Reshaping a minibinder against NusA

The target is the probable transcription termination protein NusA from Methanobacteriales, or possibly one domain of it.

Target sequence: MSIKFNSNEIRYIALFESMTGAMVKDCLVDEDHSKVTYVVKNGDMGLAIGKGGSTVNKVKRAVDKGVEIVEHSDDPTVFIKNLLAPAQLKSIKVLKKESGETIATVTADNTNKRIAIGKDGVNIERAKLLANRQHNISNIILK

The starting binder, 64 residues long: MDEYIKKFKEKTKEYLKKEGFGNEESKNKFLDELIEDNKDLSFEDQKKLLKVAFRFFWEEKEKQ

The site is a helical stretch near the target's N-terminus, from Ser7 to Ser18, along with Phe5 in the preceding loop. It mixes nonpolar residues (Phe5, Ile10, Ile13, Ala14, Leu15) with a positive Arg11 and a negative Glu17, and the binder meets it with its second and third helices.

Every structure and outcome here is a computed prediction, and none is a laboratory measurement. At each step a script mutates the incumbent, the best design so far, and the variant is compared with it.

The first step is F54K. In the binder's third helix, Phe54 lies against the target's Ala14 and Leu15. The mutation is predicted to weaken binding greatly, and the variant has no reliable docked position. Lysine probably suits this greasy patch poorly, since it trades a broad ring for a flexible chain whose charge prefers water.

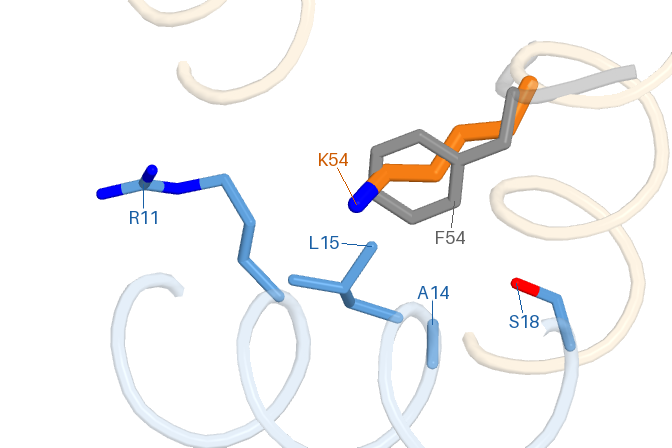
F54K near the target's Arg11, Ala14 and Leu15, with the old side chain in gray, the new one in orange and target residues in blue. Dashes in these pictures mark polar contacts in a single prediction; the text follows the consensus of the predictions, so the two can differ.

Next come D32I, E36N and L50Y. In the second helix, Asp32 touches the target's Ser7 and forms a salt bridge with Arg11, while Glu36 grazes Ser7. Leu50, in the third, sits among the target's Ile10, Arg11 and Ala14. This variant ranks worse, and its placement is uncertain. Tyrosine may be too bulky for the leucine's space, but the three effects cannot be separated.

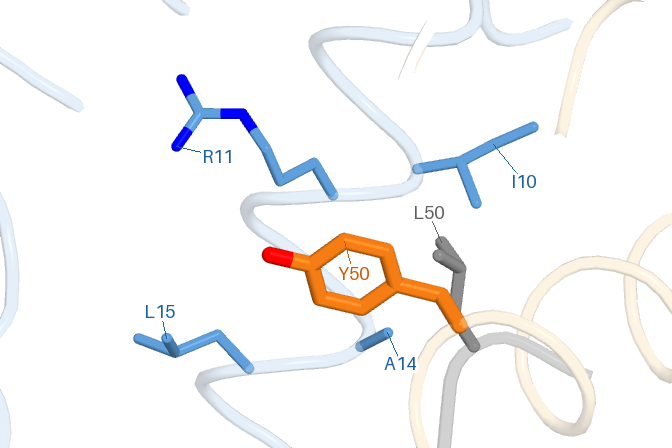
L50Y beside the target's Ile10, Arg11, Ala14 and Leu15.

K47R changes a third-helix lysine that rests on the target's Ala14 and Glu17 and pairs its charge with the latter. The result is inferior by the score, with no dependable complex to inspect. Arginine is also positive, so charge alone seems insufficient; its wider, flatter tip may fit less well.

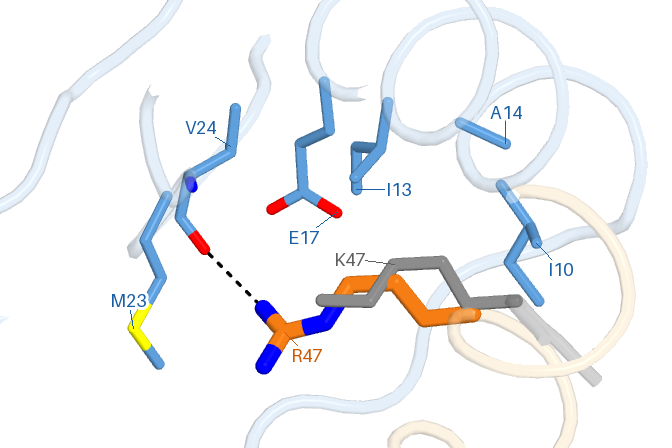
K47R with the target's Ile13, Ala14 and Glu17.

The next step combines D32I, Q46K and W58M. Asp32 is the binder's link to Ser7 and Arg11, Gln46 touches the target's Ile10, and Trp58 has no consistent contact. Together they are predicted to strengthen binding greatly, and all three enter the incumbent.

Ile32 gives up the salt bridge and lies against the target's Ser7 and Asn8. Lys46 still meets Ile10, Met58 just brushes Ser18, and the binder's Ile35 now reaches Ile10 too. Better nonpolar packing may outweigh an exposed ion pair, though no single mutation can take the credit. Since D32I was also in the second step, suspicion there shifts toward its companions.

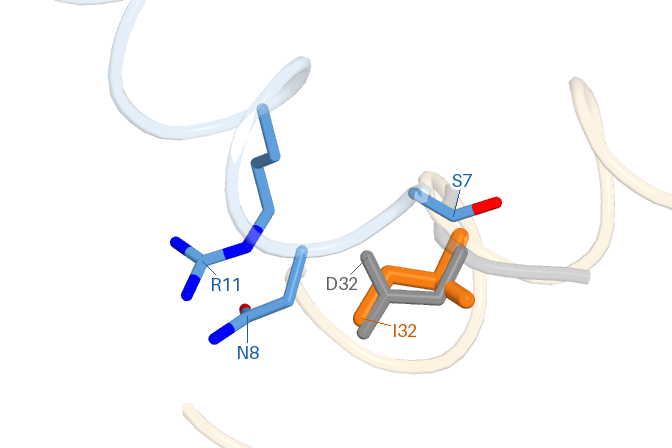
D32I next to the target's Ser7, Asn8 and Arg11.

I32S, I35W and F43Q follow. Ile32 contacts the target's Ser7 and Asn8, Ile35 its Ser7 and Ile10, and Phe43, early in the third helix, its Phe5, Ile10 and Ile13. The variant ranks far worse and cannot be docked with confidence. Two nonpolar side chains turn polar while another grows much larger, and any of these could spoil the fit.

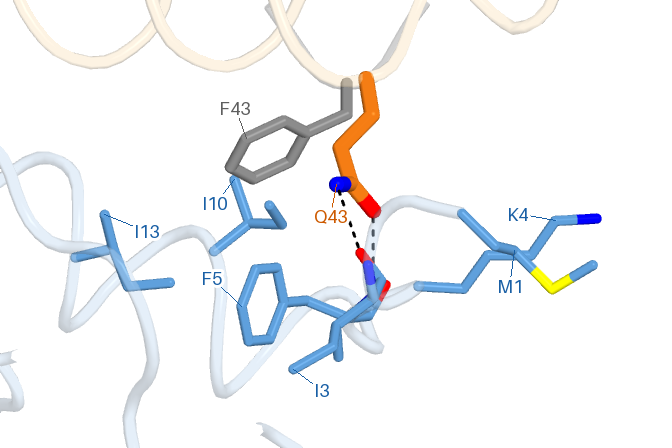
F43Q among the target's Phe5, Ile10 and Ile13.

Then come K27S, K46L, L49G and F54I. Lys27 and Leu49 make no regular contact with the target, Lys46 touches its Ile10, and Phe54 covers its Ala14 and Leu15. By the score this set is far inferior, and the binding arrangement is unresolved. Isoleucine is nonpolar but may lack the ring's reach, although four simultaneous mutations leave that a guess.

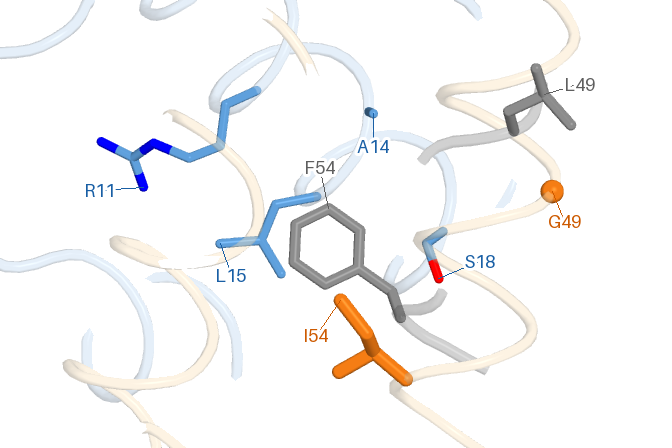
F54I and L49G laid onto the earlier design's pose, with the target's Arg11, Ala14 and Leu15.

The following step brings N28S, E36P and F54H. Asn28, in the second helix, hydrogen-bonds to the target's Arg11, Glu36 now does so to Ser7, and Phe54 lies over Ala14 and Leu15. Predicted binding weakens sharply, and no trustworthy complex emerges. Each mutation is a plausible cause: serine is shorter than asparagine, proline disrupts helices, and histidine is a smaller, more polar ring.

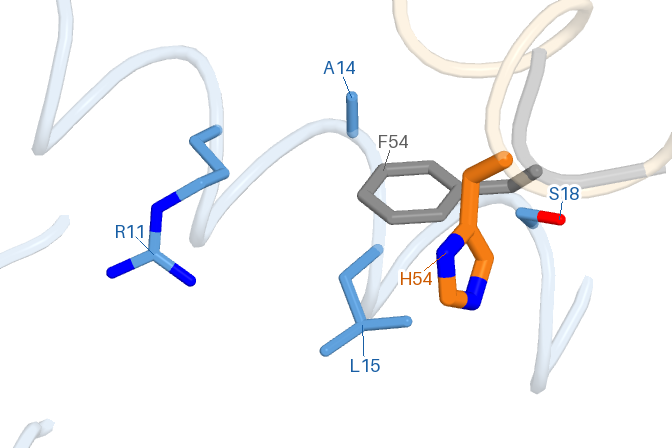
F54H laid onto the earlier design's pose, near the target's Ala14, Leu15 and Ser18.

T12S, N23D, N28G and K51R arrive together. Thr12, in the first helix, and Asn23, in a loop, do not engage the target. Asn28 bonds to its Arg11, and Lys51, in the third helix, touches its Ala14 and forms a salt bridge with Glu17. The combination ranks much worse, leaving the binder's position in doubt. Glycine removes the side chain that met Arg11, and arginine may fit poorly beside Glu17, but neither is tested alone here.

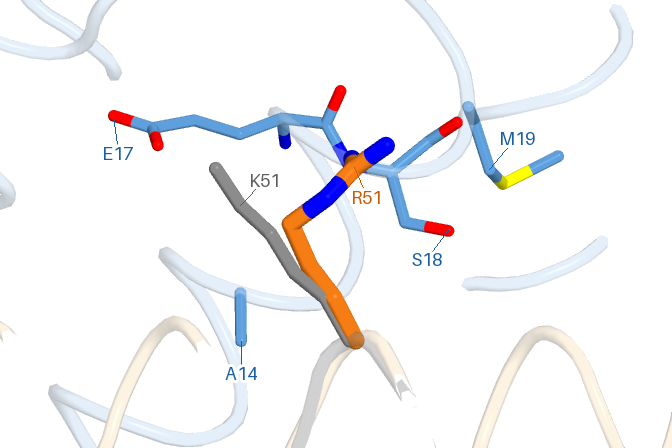
K51R laid onto the earlier design's pose, by the target's Ala14, Glu17 and Ser18.

F43Y adds a hydroxyl to the ring that contacts the target's Phe5, Ile10 and Ile13. The variant ranks about the same, so the incumbent stays. Tyr43 keeps those partners, while the binder's Lys47 loses touch with Ala14. The ring seems to do the work, with the hydroxyl merely tolerated.

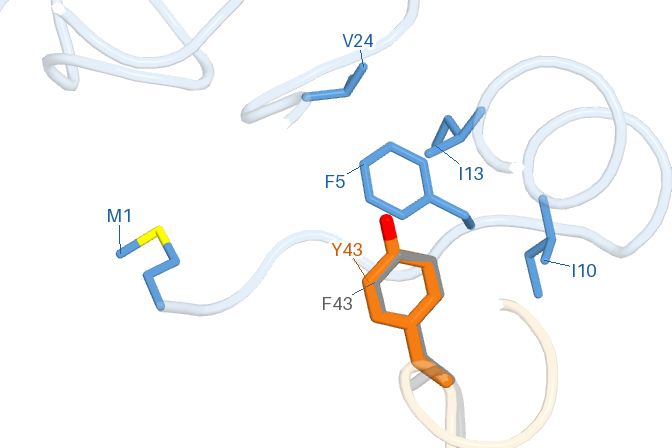
F43Y facing the target's Phe5, Ile10 and Ile13.

With K47Y, the residue replaced is the lysine that runs past the target's Ile13 and Ala14 to its salt bridge with Glu17. The score finds this far inferior, and the docking is unreliable. Tyrosine cannot supply the positive charge, and its rigid ring probably crowds a space that suits a slender chain.

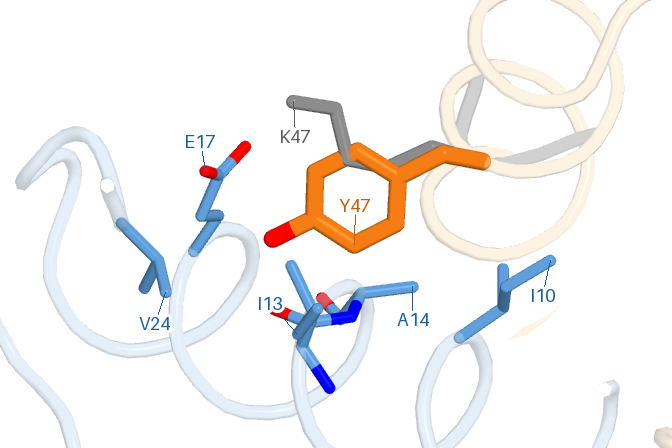
K47Y laid onto the earlier design's pose, with the target's Ile13, Ala14 and Glu17.

L49G now appears alone, removing a third-helix side chain that has no steady partner on the target. It ranks better and is carried forward. Gly49 makes no lasting contact either, and the binder's Ile32 lets go of Ser7. The contacts do not explain the gain, and glycine usually destabilizes helices, so this is no general recipe. It does suggest that the sixth step suffered from its other mutations.

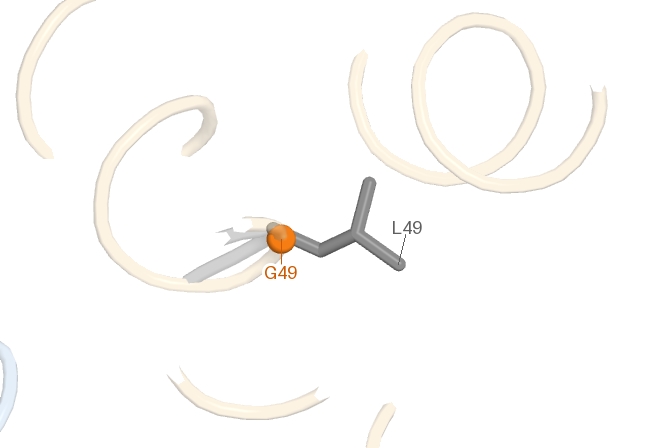
L49G, with no target residue close enough to be drawn.

F54W enlarges the ring lying on the target's Ala14 and Leu15. A large weakening of binding is predicted. Trp54 still reaches Leu15 but no longer meets Ala14. Alongside the variants carrying lysine, isoleucine and histidine, this suggests that the patch needs phenylalanine's particular shape as well as its nonpolar character.

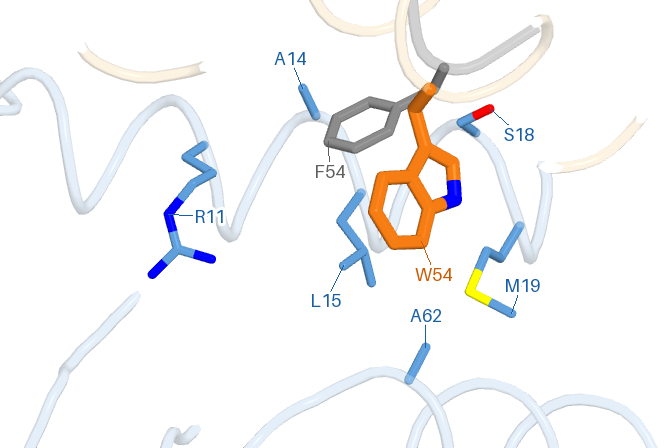
F54W near the target's Ala14, Leu15 and Ser18.

I32L swaps one isomer for another at a position now touching only the target's Asn8. The variant is inferior by the score. Leu32 reaches Ser7, Asn8 and Arg11, but the binder's Ile35 loses Ile10 and its Glu36 loses Ser7. The different branching may nudge the second helix out of place, so that one residue gains at its neighbors' expense.

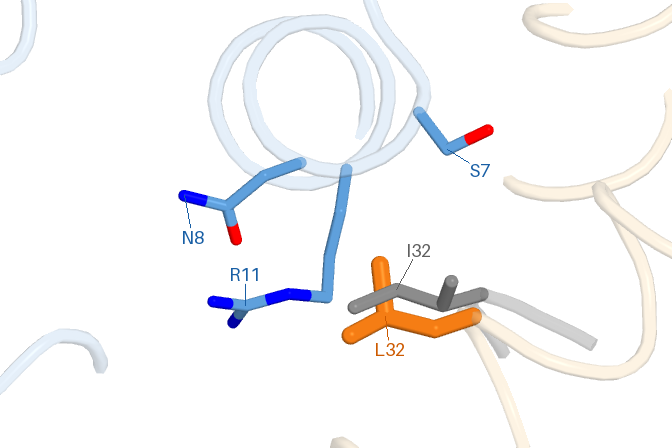
I32L alongside the target's Ser7, Asn8 and Arg11.

N28E puts an acid in place of the asparagine that touches and hydrogen-bonds to the target's Arg11. It ranks far worse. Glu28 does form a salt bridge with Arg11, replacing the hydrogen bond, so the contacts alone do not account for the drop. Asparagine's length and neutral amide may simply fit best, which would also agree with the serine and glycine variants.

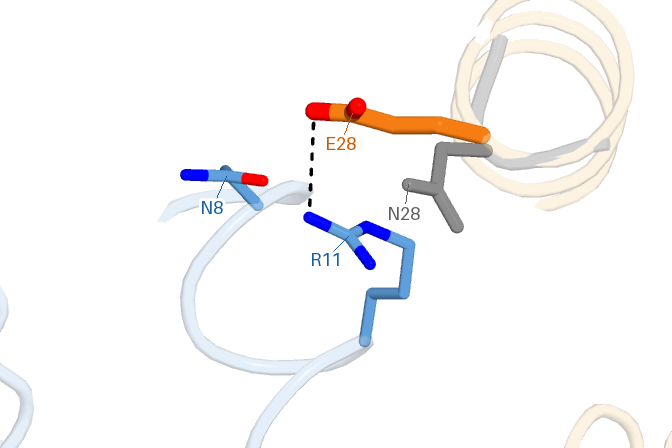
N28E with the target's Asn8 and Arg11.

K47F returns to the lysine that lies on the target's Ala14 and pairs with Glu17. Binding is predicted to be much weaker, and the binder finds no convincing placement. Both aromatic replacements fare very badly and arginine less so, which points to a need for positive charge and a slim shape together.

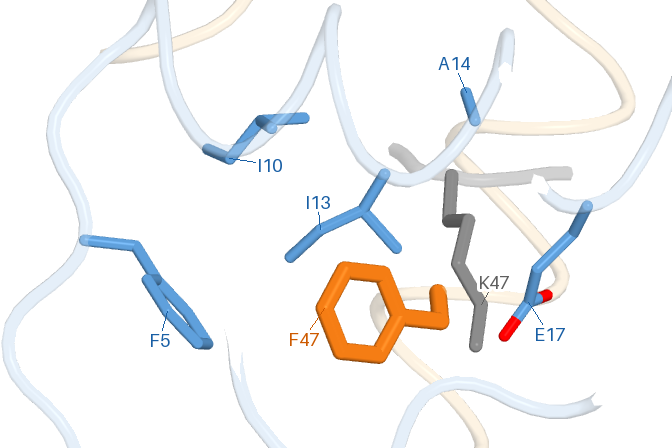
K47F near the target's Ile13, Ala14 and Glu17.

F43Y, L50H, F54L and M58Q all fall in the third helix. Phe43 meets the target's Phe5, Ile10 and Ile13, Leu50 its Ile10, Arg11 and Ala14, and Phe54 its Ala14 and Leu15, while Met58 skims Ser18. The variant is far inferior by the score, with no secure docking. F43Y was neutral earlier, so the likelier causes are a polar histidine in the middle of the interface and the lost ring at 54.

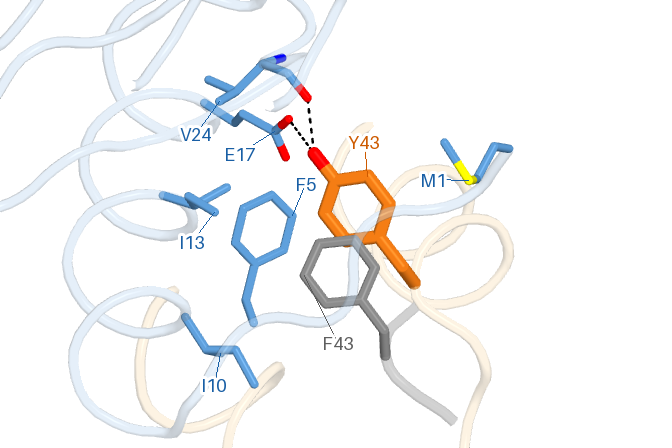
F43Y with the target's Phe5, Ile10, Ile13 and Glu17.

E33K, F43Y, F56V and F57M come next. Of the old residues, only Phe43 consistently touches the target, at Phe5, Ile10 and Ile13. This set is predicted to strengthen binding and becomes the incumbent. Tyr43 keeps Phe5 and Ile10 but not Ile13, the other new residues stay out of contact, and the binder's Lys47 and Lys51 both lose Ala14. These contacts offer no explanation. Given the neutral result for F43Y alone, the gain may come indirectly from the other mutations.

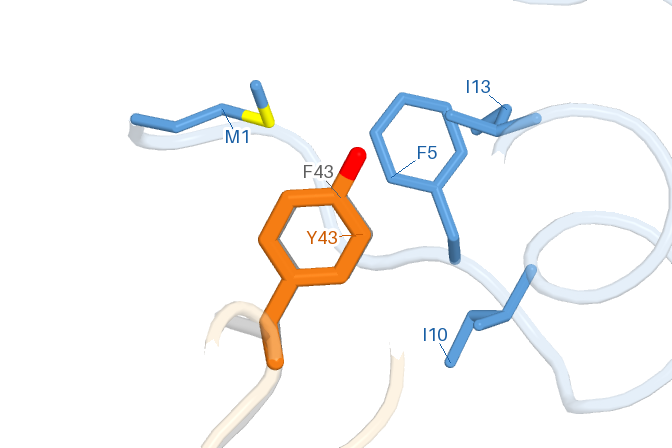
F43Y beside the target's Phe5, Ile10 and Ile13.

That variant is the best of the run. It carries D32I, E33K, F43Y, Q46K, L49G, F56V, F57M and W58M, ranks far better than the start, and has a confidently predicted interface.

Final sequence: MDEYIKKFKEKTKEYLKKEGFGNEESKNKFLIKLIEDNKDLSYEDKKKGLKVAFRVMMEEKEKQ

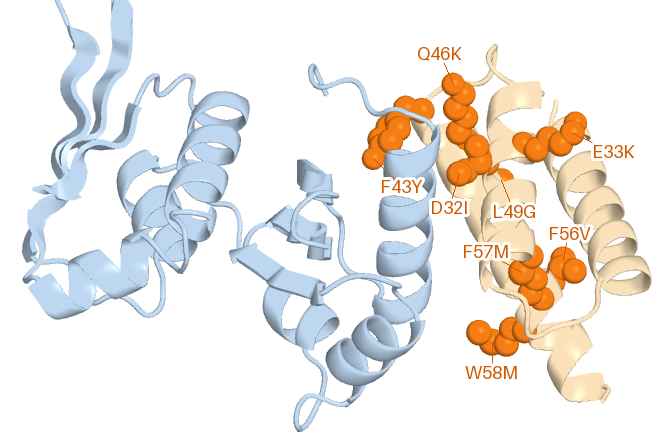
The whole final complex, with the target in pale blue, the binder in pale orange and side chains that differ from the start as orange spheres.

The predictions favor a closely fitted nonpolar center on the binder: Phe54 over the target's Ala14 and Leu15, Leu50 among Ile10, Arg11 and Ala14, and phenylalanine or tyrosine at 43 against Phe5 and Ile10. The binder's Ile35 and Lys46 also meet Ile10. Along the edges, they favor lysines at 47 and 51 for the target's Glu17, a neutral Asn28 with Leu31 for Arg11, Ile32 by Asn8, and Glu36 by Ser7. The evidence is firmest at 28, 32, 47 and 54, where single mutations were tried.

The predictions argue against charge or extra bulk at 54, rings or arginine at 47, leucine at 32 and glutamate at 28. Against this target, shape appears to matter as much as chemical class, and an added salt bridge is no guarantee of stronger predicted binding.